Q: What are the starting sequences, and how does the binder sit?

A: The target is a rhodanese-like domain-containing protein from Achromobacter: MKQISDVAVPAREAAGESGSVILDVRRRPVFEAATDQIPGSKWRDPAEAGQWLHELDPSIPTIVYCVHGHEVSQSVALTLNEAGISARYIQGGIEAWREAGLPLVNKTEGAVE

The binder is a nanobody, which starts as: DVQLVESGGGLVQAGGSLGLSCAASGTVSDLAIMGWYRQAPGKQREMVATSYFNAPSKYADSAKGRFTISRDNAKNTVYLQMNSLKPEDTAVYYCNYKAVSSSSLLEEYWGQGTQVTVSS

This is the structural model for those sequences.
């Protein structure tokens, strides 16, 4: 990977994929304040990526997102790829997903996921 | 910018142990990947161990079972404990730092290197 945009995926393309795992990697305070998530996504603390990446199946592509698709989701995507997990981040984050009119679900109450 | 300072190298007999440390300072990302590489004379630099924030993650085959990477995030410091050292471990050991900046740029920094010499 020569630049982080090499692992970007547009929201509409991500929405059309089946078989990928989608992770919400908004920082904890941001996630706790948020009201919605991308359907089927599970939250994972970006500060703990070094621990939970071992729970991922390397044969399954991973898509990660934060609010705007900047430093946080980009850093998580970098970490996963360095560990041998195929990972992309949603360009523009959940905000681009919302702007595209794609489906959203209510966040599960509390950080139990 | 980030600066990396390695320490802990030296001369040790085969079968011995050394601990390396690398302290990062400056604008350090809390999501940085840090690790250790080494370069022996006449060889290319190679990965030894990589720490993916809060967990030891990846080791070169030559290091598995003998070397342990660990990290103290409060001190922005990564460590490499090297046990059962062999003459072929002789190399300059470099700390490496990789991160995405707040401006969405990939950044990579290297330390100055610390010499490890293992005598037979």
């Amino acid at each position: 990977m020569k630049q982080i945009s090499d692992v970007a995926v547009p929201a509409r393309e991500a929405a059309g994929e089946s078989g990928s795992v989608i992770l919400d990697v908004r920082r904890r305070p941001v996630f706790e304040a948020a009201t919605d998530q991308i359907p089927g996504s599970k939250w994972r603390d970006p500060a703990e990526a070094g621990q939970w990446l071992h729970e991922l199946d390397p044969s399954i592509p991973t898509i990660v997102y934060c609010v705007h698709g900047h430093e946080v989701s980009q850093s998580v995507a970098l970490t996963l790829n360095e560990a041998g997990i195929s990972a992309r981040y949603i360009q523009g984050g959940i905000e681009a997903w919302r702007e595209a009119g794609l489906p959203l679900v209510n966040k599960t109450e509390g950080a139990v996921e | 910018d980030v600066q990396l300072v390695e320490s802990g190298g030296g001369l040790v007999q085969a079968g011995g142990s050394l601990g390396l440390s690398c302290a990062a300072s400056g604008t350090v990302s809390d999501l940085a990947i840090m690790g250790w590489y080494r370069q022996a004379p006449g060889k290319q630099r190679e990965m030894v161990a990589t720490s993916y924030f809060n967990a030891p993650s990846k080791y070169a085959d030559s290091a598995k079972g003998r070397f342990t990477i660990s990290r103290d995030n409060a001190k922005n410091t990564v460590y490499l404990q090297m046990n059962s050292l062999k003459p072929e471990d002789t190399a300059v050991y470099y700390c490496n730092y990789k991160a995405v900046s707040s401006s969405s740029l990939l950044e990579e920094y290297w330390g100055q290197g610390t010499q490890v010499t293992v005598s037979s």

Numbering runs sequentially along each chain, without an antibody scheme. Every structure and every effect on binding here is a computational prediction, not an experimental measurement.

The binder's CDR loops cover a largely helical surface. In CDR1, D30 forms a salt bridge with target R27, while L31 and I33 lie along the target helix bearing S75, L78, T79 and E82. In CDR2, Y52 reaches the end of that helix, and N54 and A55 meet target A47 and G50. In CDR3, K98 pairs with target E82, S104 hydrogen-bonds to target Q74, and V100 and L106 cover target L78.

Q: Candidate 1 is I33N/P56T. Binder I33 rests against target L78, T79 and E82, and P56 grazes target H54. How does it fare?

A: It ranks worse than the start. N33 hydrogen-bonds to target T79 and E82, and T56 meets target G50 and H54, bonding to the G50 backbone. These polar contacts may not repay the lost nonpolar cover on L78, though either edit could be responsible.

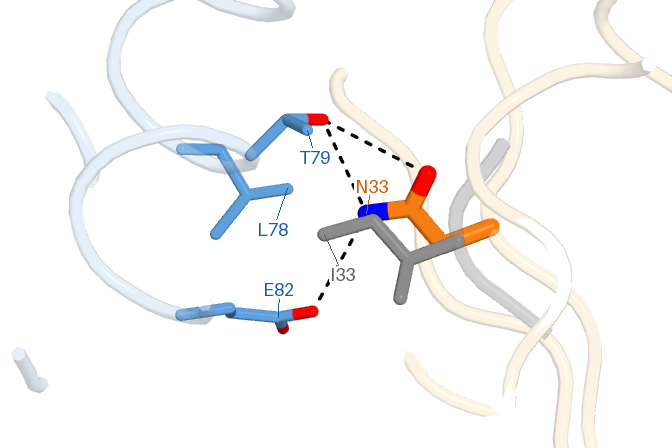
I33N beside target L78, T79 and E82, with the old side chain gray, the new one orange and target residues blue. Only one of the repeated predictions is pictured each time, with dashes for its possible hydrogen bonds; only those that persist from model to model count as bonds in the text.

Q: What about K98R/L106F, changing the binder residues that pair with target E82 and touch target L78?

A: The calculation strongly disfavors it. R98 keeps the salt bridge and F106 still touches L78, but binder Y52 loses its hydrogen bond to the E82 backbone. The bulkier side chains may fit poorly, but the contacts hardly explain so large a drop.

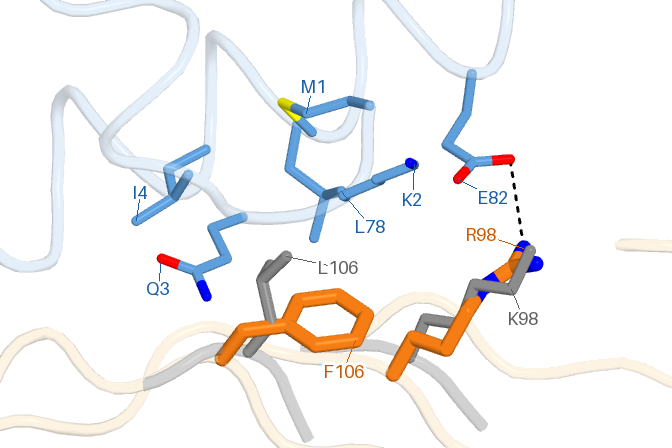
K98R and L106F with target M1 to I4, L78 and E82.

Q: Candidate 3 is D30Q/F53H. Binder D30 pairs with target R27, and F53 only brushes target A47 and G50.

A: This ranks far worse. H53 settles against target A47, while Q30 finds no lasting partner. Neutral glutamine cannot form the salt bridge, a plausible cost, though its effect is not isolated.

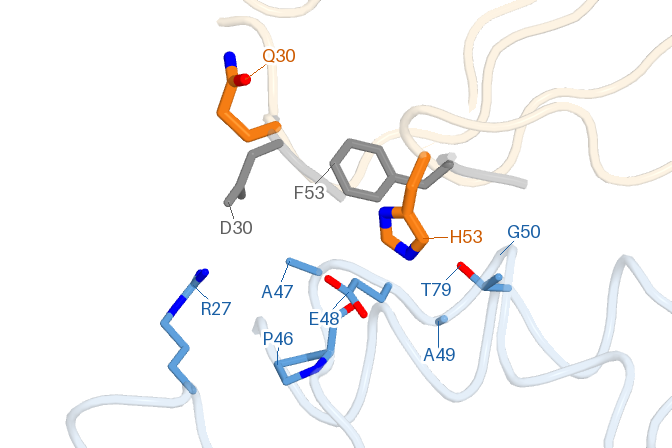
D30Q and F53H near target R27, P46 to G50, and T79.

Q: And F53Y/L106M, at that same light contact and at the binder leucine on target L78?

A: The ranking is about level, so the start remains the running best. Y53 rests on target A47, and M106 leaves L78 for target M1, Q3 and I4. Flexible methionine may simply trade one patch for another.

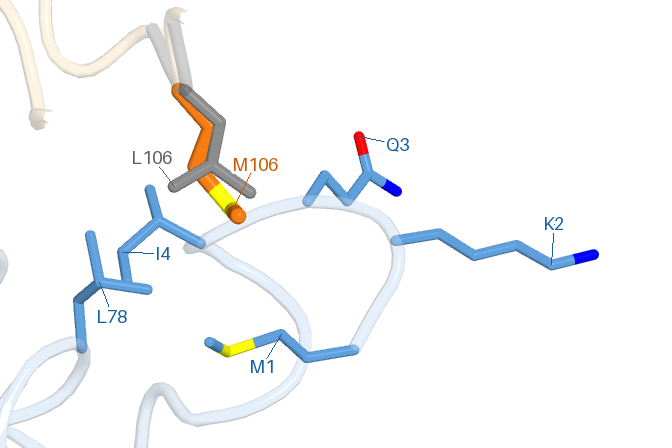
L106M beside target M1 to I4 and L78.

Q: Candidate 5 is K98N/S102K. Binder K98 bridges to target E82, and S102 just reaches target E71.

A: It is heavily disfavored. The prediction cannot place this binder reliably, so no new contacts can be described. Removing the charge opposite E82 is a possible cause, but the added lysine could also matter.

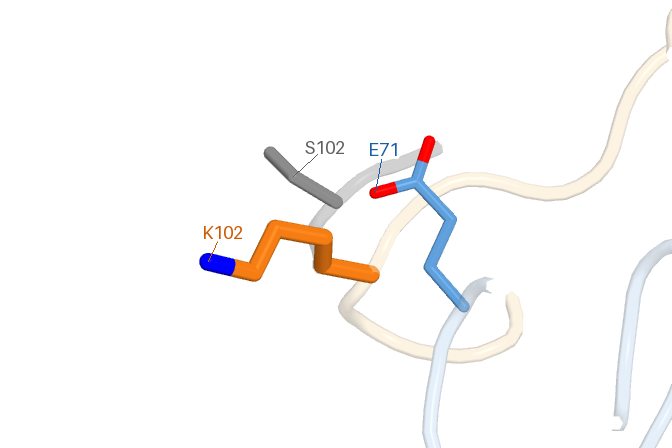
S102K near target E71, with the variant laid onto the earlier design's pose.

Q: What happens with F53Y/S104I, which pairs the tyrosine near target A47 with a replacement for the serine bonded to target Q74?

A: It ranks much worse. Binder I104 makes a backbone hydrogen bond with target I4 instead, and binder Y52 leaves target E82 and A83. F53Y appeared in a neutral pair, so suspicion falls on S104I, which cannot offer Q74 a hydroxyl.

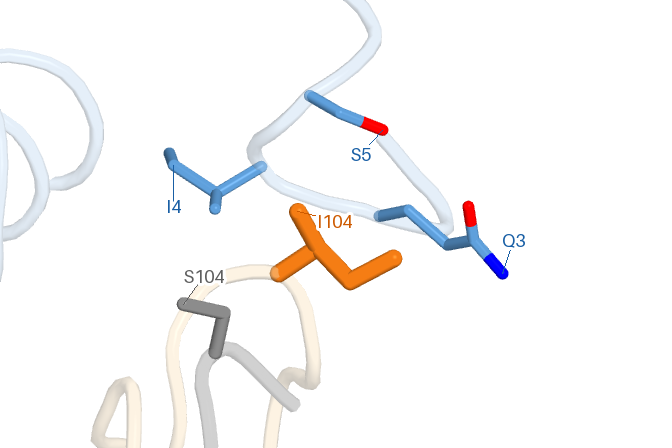
S104I near target Q3, I4 and S5, with the old binder laid onto the new pose.

Q: Candidate 7 is I33V alone, trimming the residue against target L78, T79 and E82.

A: The calculation disfavors it by a wide margin. V33 keeps L78 and T79 but misses E82, and binder Y52 shifts from target E82 and A83 toward A49 and S75. Isoleucine's extra carbon apparently helps seat the binder on this helix.

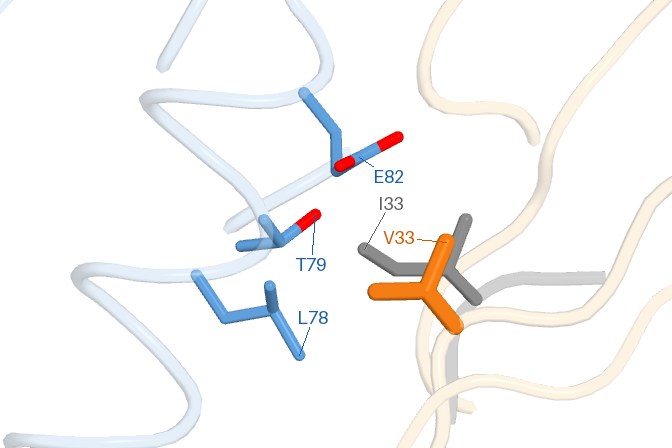
I33V against target L78, T79 and E82.

Q: How about L31D/Y52I? Binder L31 touches target S75, while Y52 contacts target L53, T79, E82 and A83 and bonds to the E82 backbone.

A: The ranking hardly moves. D31 only skims S75, I52 retains E82 and A83, and binder D30 loses its bridge to target R27. The contacts do not explain why these losses are tolerated.

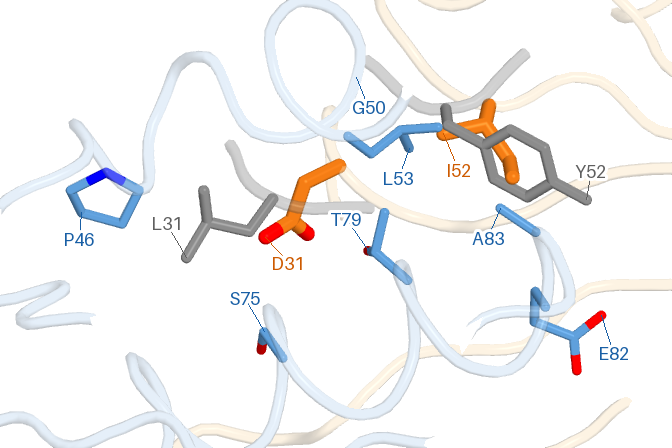
L31D and Y52I with target residues including S75, T79, E82 and A83.

Q: Candidate 9 is S29G, at a binder serine that scarcely reaches target E71.

A: It ranks worse. G29 has no persistent target contact. So little is lost directly that added flexibility in CDR1 seems a likelier reason.

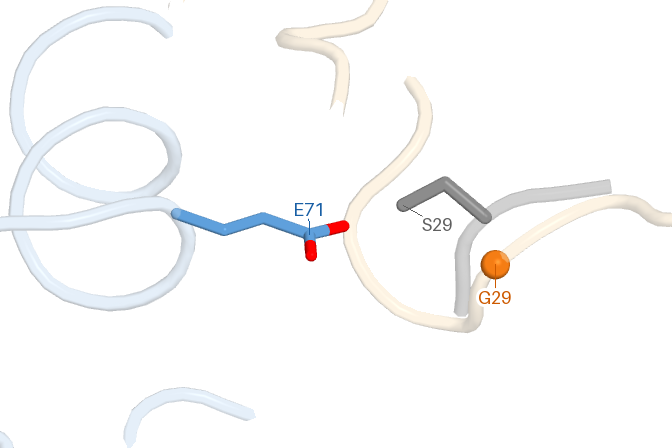
S29G near target E71.

Q: And D30L by itself, replacing the partner of target R27?

A: That ranks far below the running best, still the start. Binder L30 holds no target contact, and binder Y52 slips off target E82 and A83. Together with the glutamine variant, this suggests that position 30 needs its negative charge, although candidate 8 managed with the aspartate unpaired.

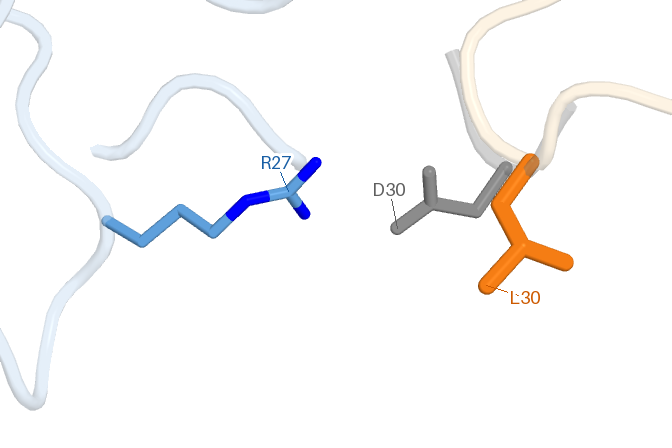
D30L beside target R27.

Q: Candidate 11 is V100I/S104N. Binder V100 sits against target I4, Q74 and L78, and S104 bonds to Q74.

A: It is strongly disfavored. I100 adds target E71, but N104 makes only glancing contacts, and binder Y52 again leaves target E82 and A83. Both replacements of S104 lose the Q74 bond, hinting that serine fits best, though neither is tested alone.

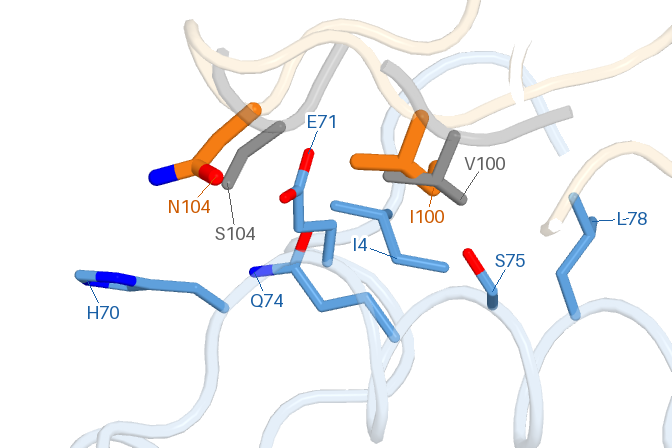
V100I and S104N with target residues including I4, E71, Q74 and L78.

Q: What does A55G do, where the binder alanine rests on target G50?

A: It ranks better and becomes the running best. G55 only brushes target G50 and Q51, while binder Y52 moves onto G50 and gives up E82, hydrogen bond included. Removing the methyl group may let CDR2 settle more comfortably against the helix.

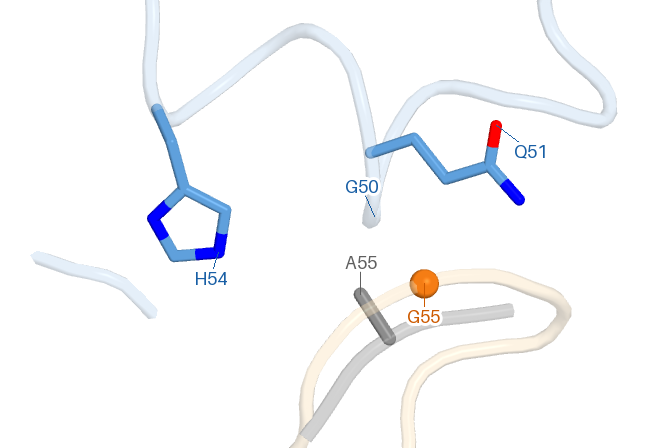
A55G near target G50, Q51 and H54.

Q: Candidate 13 adds P56W/K98H to that design. Binder P56 now lies against target Q51 and H54, and K98 still pairs with target E82.

A: The result ranks far worse. W56 reaches target L53, E82 and A83, H98 meets target M1 instead of forming the bridge, and binder I33 loses target L78 and E82. The bulky tryptophan, the mostly uncharged histidine, or both may displace the binder.

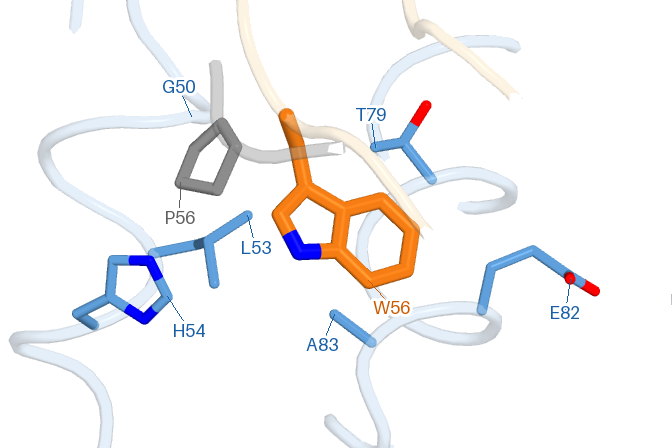
P56W near target L53, H54, E82 and A83, with the old binder laid onto the new pose.

Q: What about Y52F/F53P? Binder Y52 currently touches target G50, L53 and T79, and F53 touches target A47.

A: The calculation favors it, and both edits join A55G in the running best. F52 contacts target L53, T79, E82 and A83, and P53 forms a backbone hydrogen bond with target G50. Binder L31 gains target R27, A47 and V72, while binder N54 loses its bond to A47. Proline may shape the loop for a closer approach, but the edits cannot be credited separately.

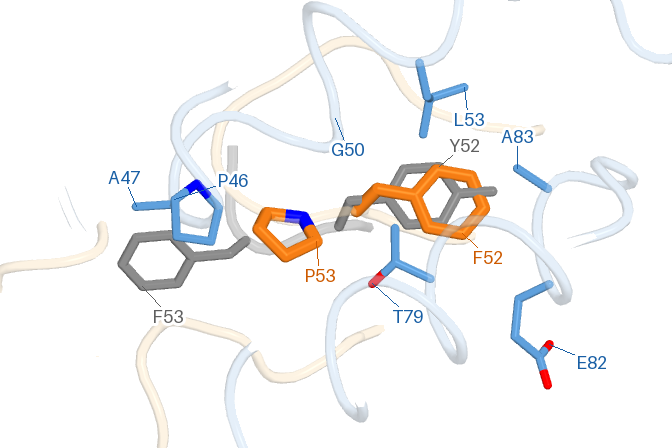
Y52F and F53P with target residues including A47, G50, T79 and E82.

Q: Candidate 15 is P53L/S101Y. Binder P53 has that backbone bond to target G50, and S101 grazes target E71.

A: It ranks much worse. The binder's L53 keeps the bond and touches target A47, which binder L31 loses, and Y101 still only grazes E71. Binder L106 also loses target M1 and Q3. Leucine may crowd its neighbor or lack proline's rigidity, though the tyrosine could contribute.

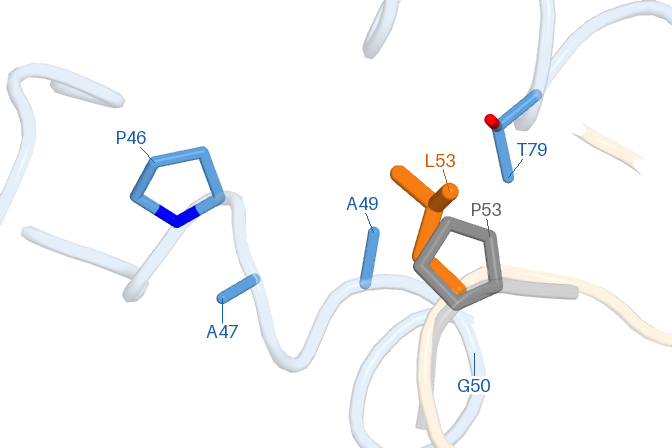
P53L beside target P46, A47, A49, G50 and T79.

Q: And S57A, at a binder serine with no stable target contact?

A: The ranking is essentially unchanged, and the edit is not kept. A57 also stays clear of the target, which probably explains the indifference.

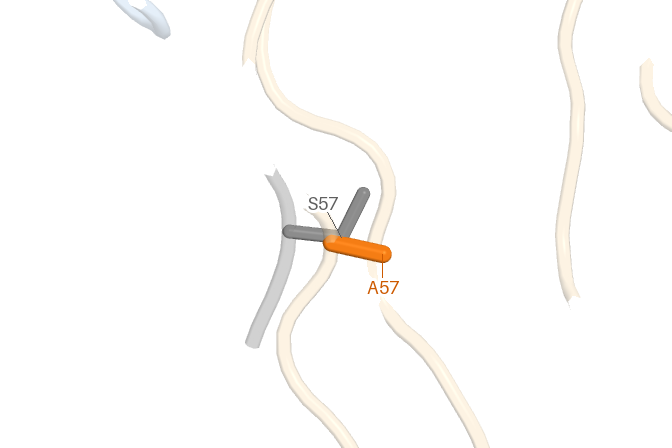
S57A, with no target residue close enough to be drawn.

Q: Candidate 17 is N54G/E107L. Binder N54 now touches and hydrogen-bonds to target E48, and its backbone bonds to target Q51. Binder E107 has no regular partner.

A: This ranks better, and both edits enter the running best. G54 keeps the Q51 bond and gains a backbone bond with target A47, while binder P53 adds one with target A49. L107 remains out of contact. Glycine plausibly lets the backbones fit together, though an indirect effect of E107L cannot be excluded.

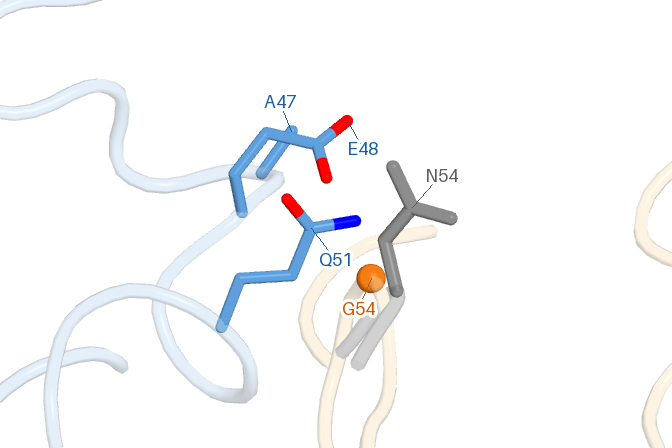
N54G with target A47, E48 and Q51.

Q: How does L31Y/S101H do? Binder L31 now nestles among target R27, P46, A47, V72 and S75, and S101 lightly touches target E71.

A: It is disfavored. Y31 retains only P46 and S75, and H101 makes no lasting contact. The binder also loses D30's bridge to target R27 and P53's bond to target A49. Tyrosine may be too large for this niche, though the histidine is not cleared.

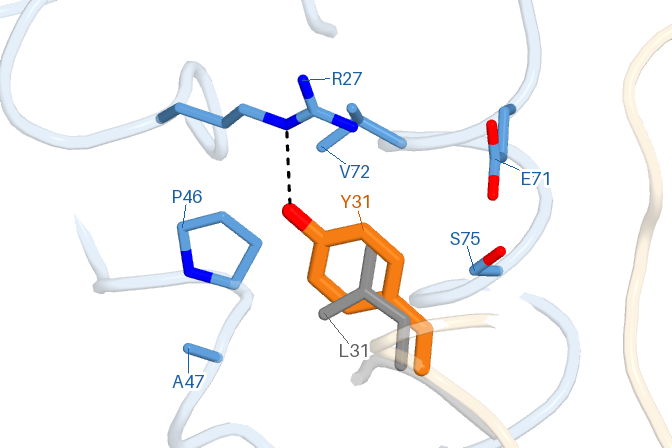
L31Y among target R27, P46, A47, E71, V72 and S75.

Q: Which design is best overall?

A: Candidate 17, carrying Y52F/F53P/N54G/A55G/E107L, ranks far better than the start and has a confidently predicted interface. Its sequence is: DVQLVESGGGLVQAGGSLGLSCAASGTVSDLAIMGWYRQAPGKQREMVATSFPGGPSKYADSAKGRFTISRDNAKNTVYLQMNSLKPEDTAVYYCNYKAVSSSSLLLEYWGQGTQVTVSS

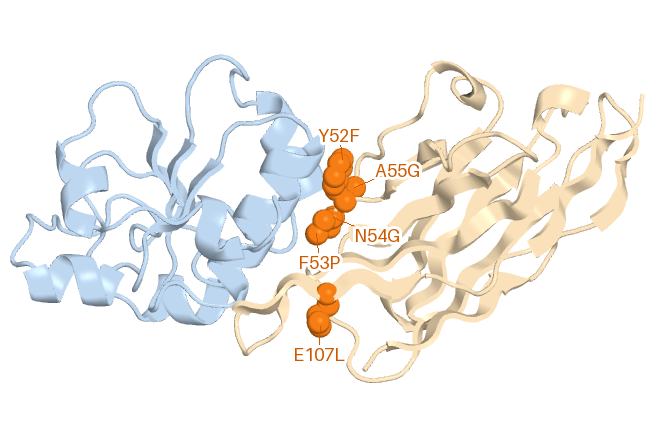
The final complex, with the target pale blue, the binder pale orange and side chains that differ from the start as orange spheres.

Q: What does this target want from a binder?

A: The predictions favor nonpolar cover on the target's L78 helix, flanked by charge pairs. Binder I33 supplies the best-fitting side chain tried there, supported by F52, V100 and L106, while L31 fills the niche near target P46 and V72. Binder D30 offers an acid to target R27, K98 offers a base to target E82, and S104 gives target Q74 a small hydrogen-bonding partner.

Against target A47 to Q51, the predictions favor a compact CDR2, with P53, G54, G55 and P56 allowing close backbone contact. Of the retained edits, only A55G shows its benefit alone.

They disfavor shortening I33, removing D30's charge or putting glycine at binder position 29. Replacing K98 or S104, or adding bulk at binder positions 31, 56 or 101, also looks unpromising, though that evidence comes from paired edits. Extra contacts alone are a poor guide, since several disfavored candidates gain them while losing their seat on the helix.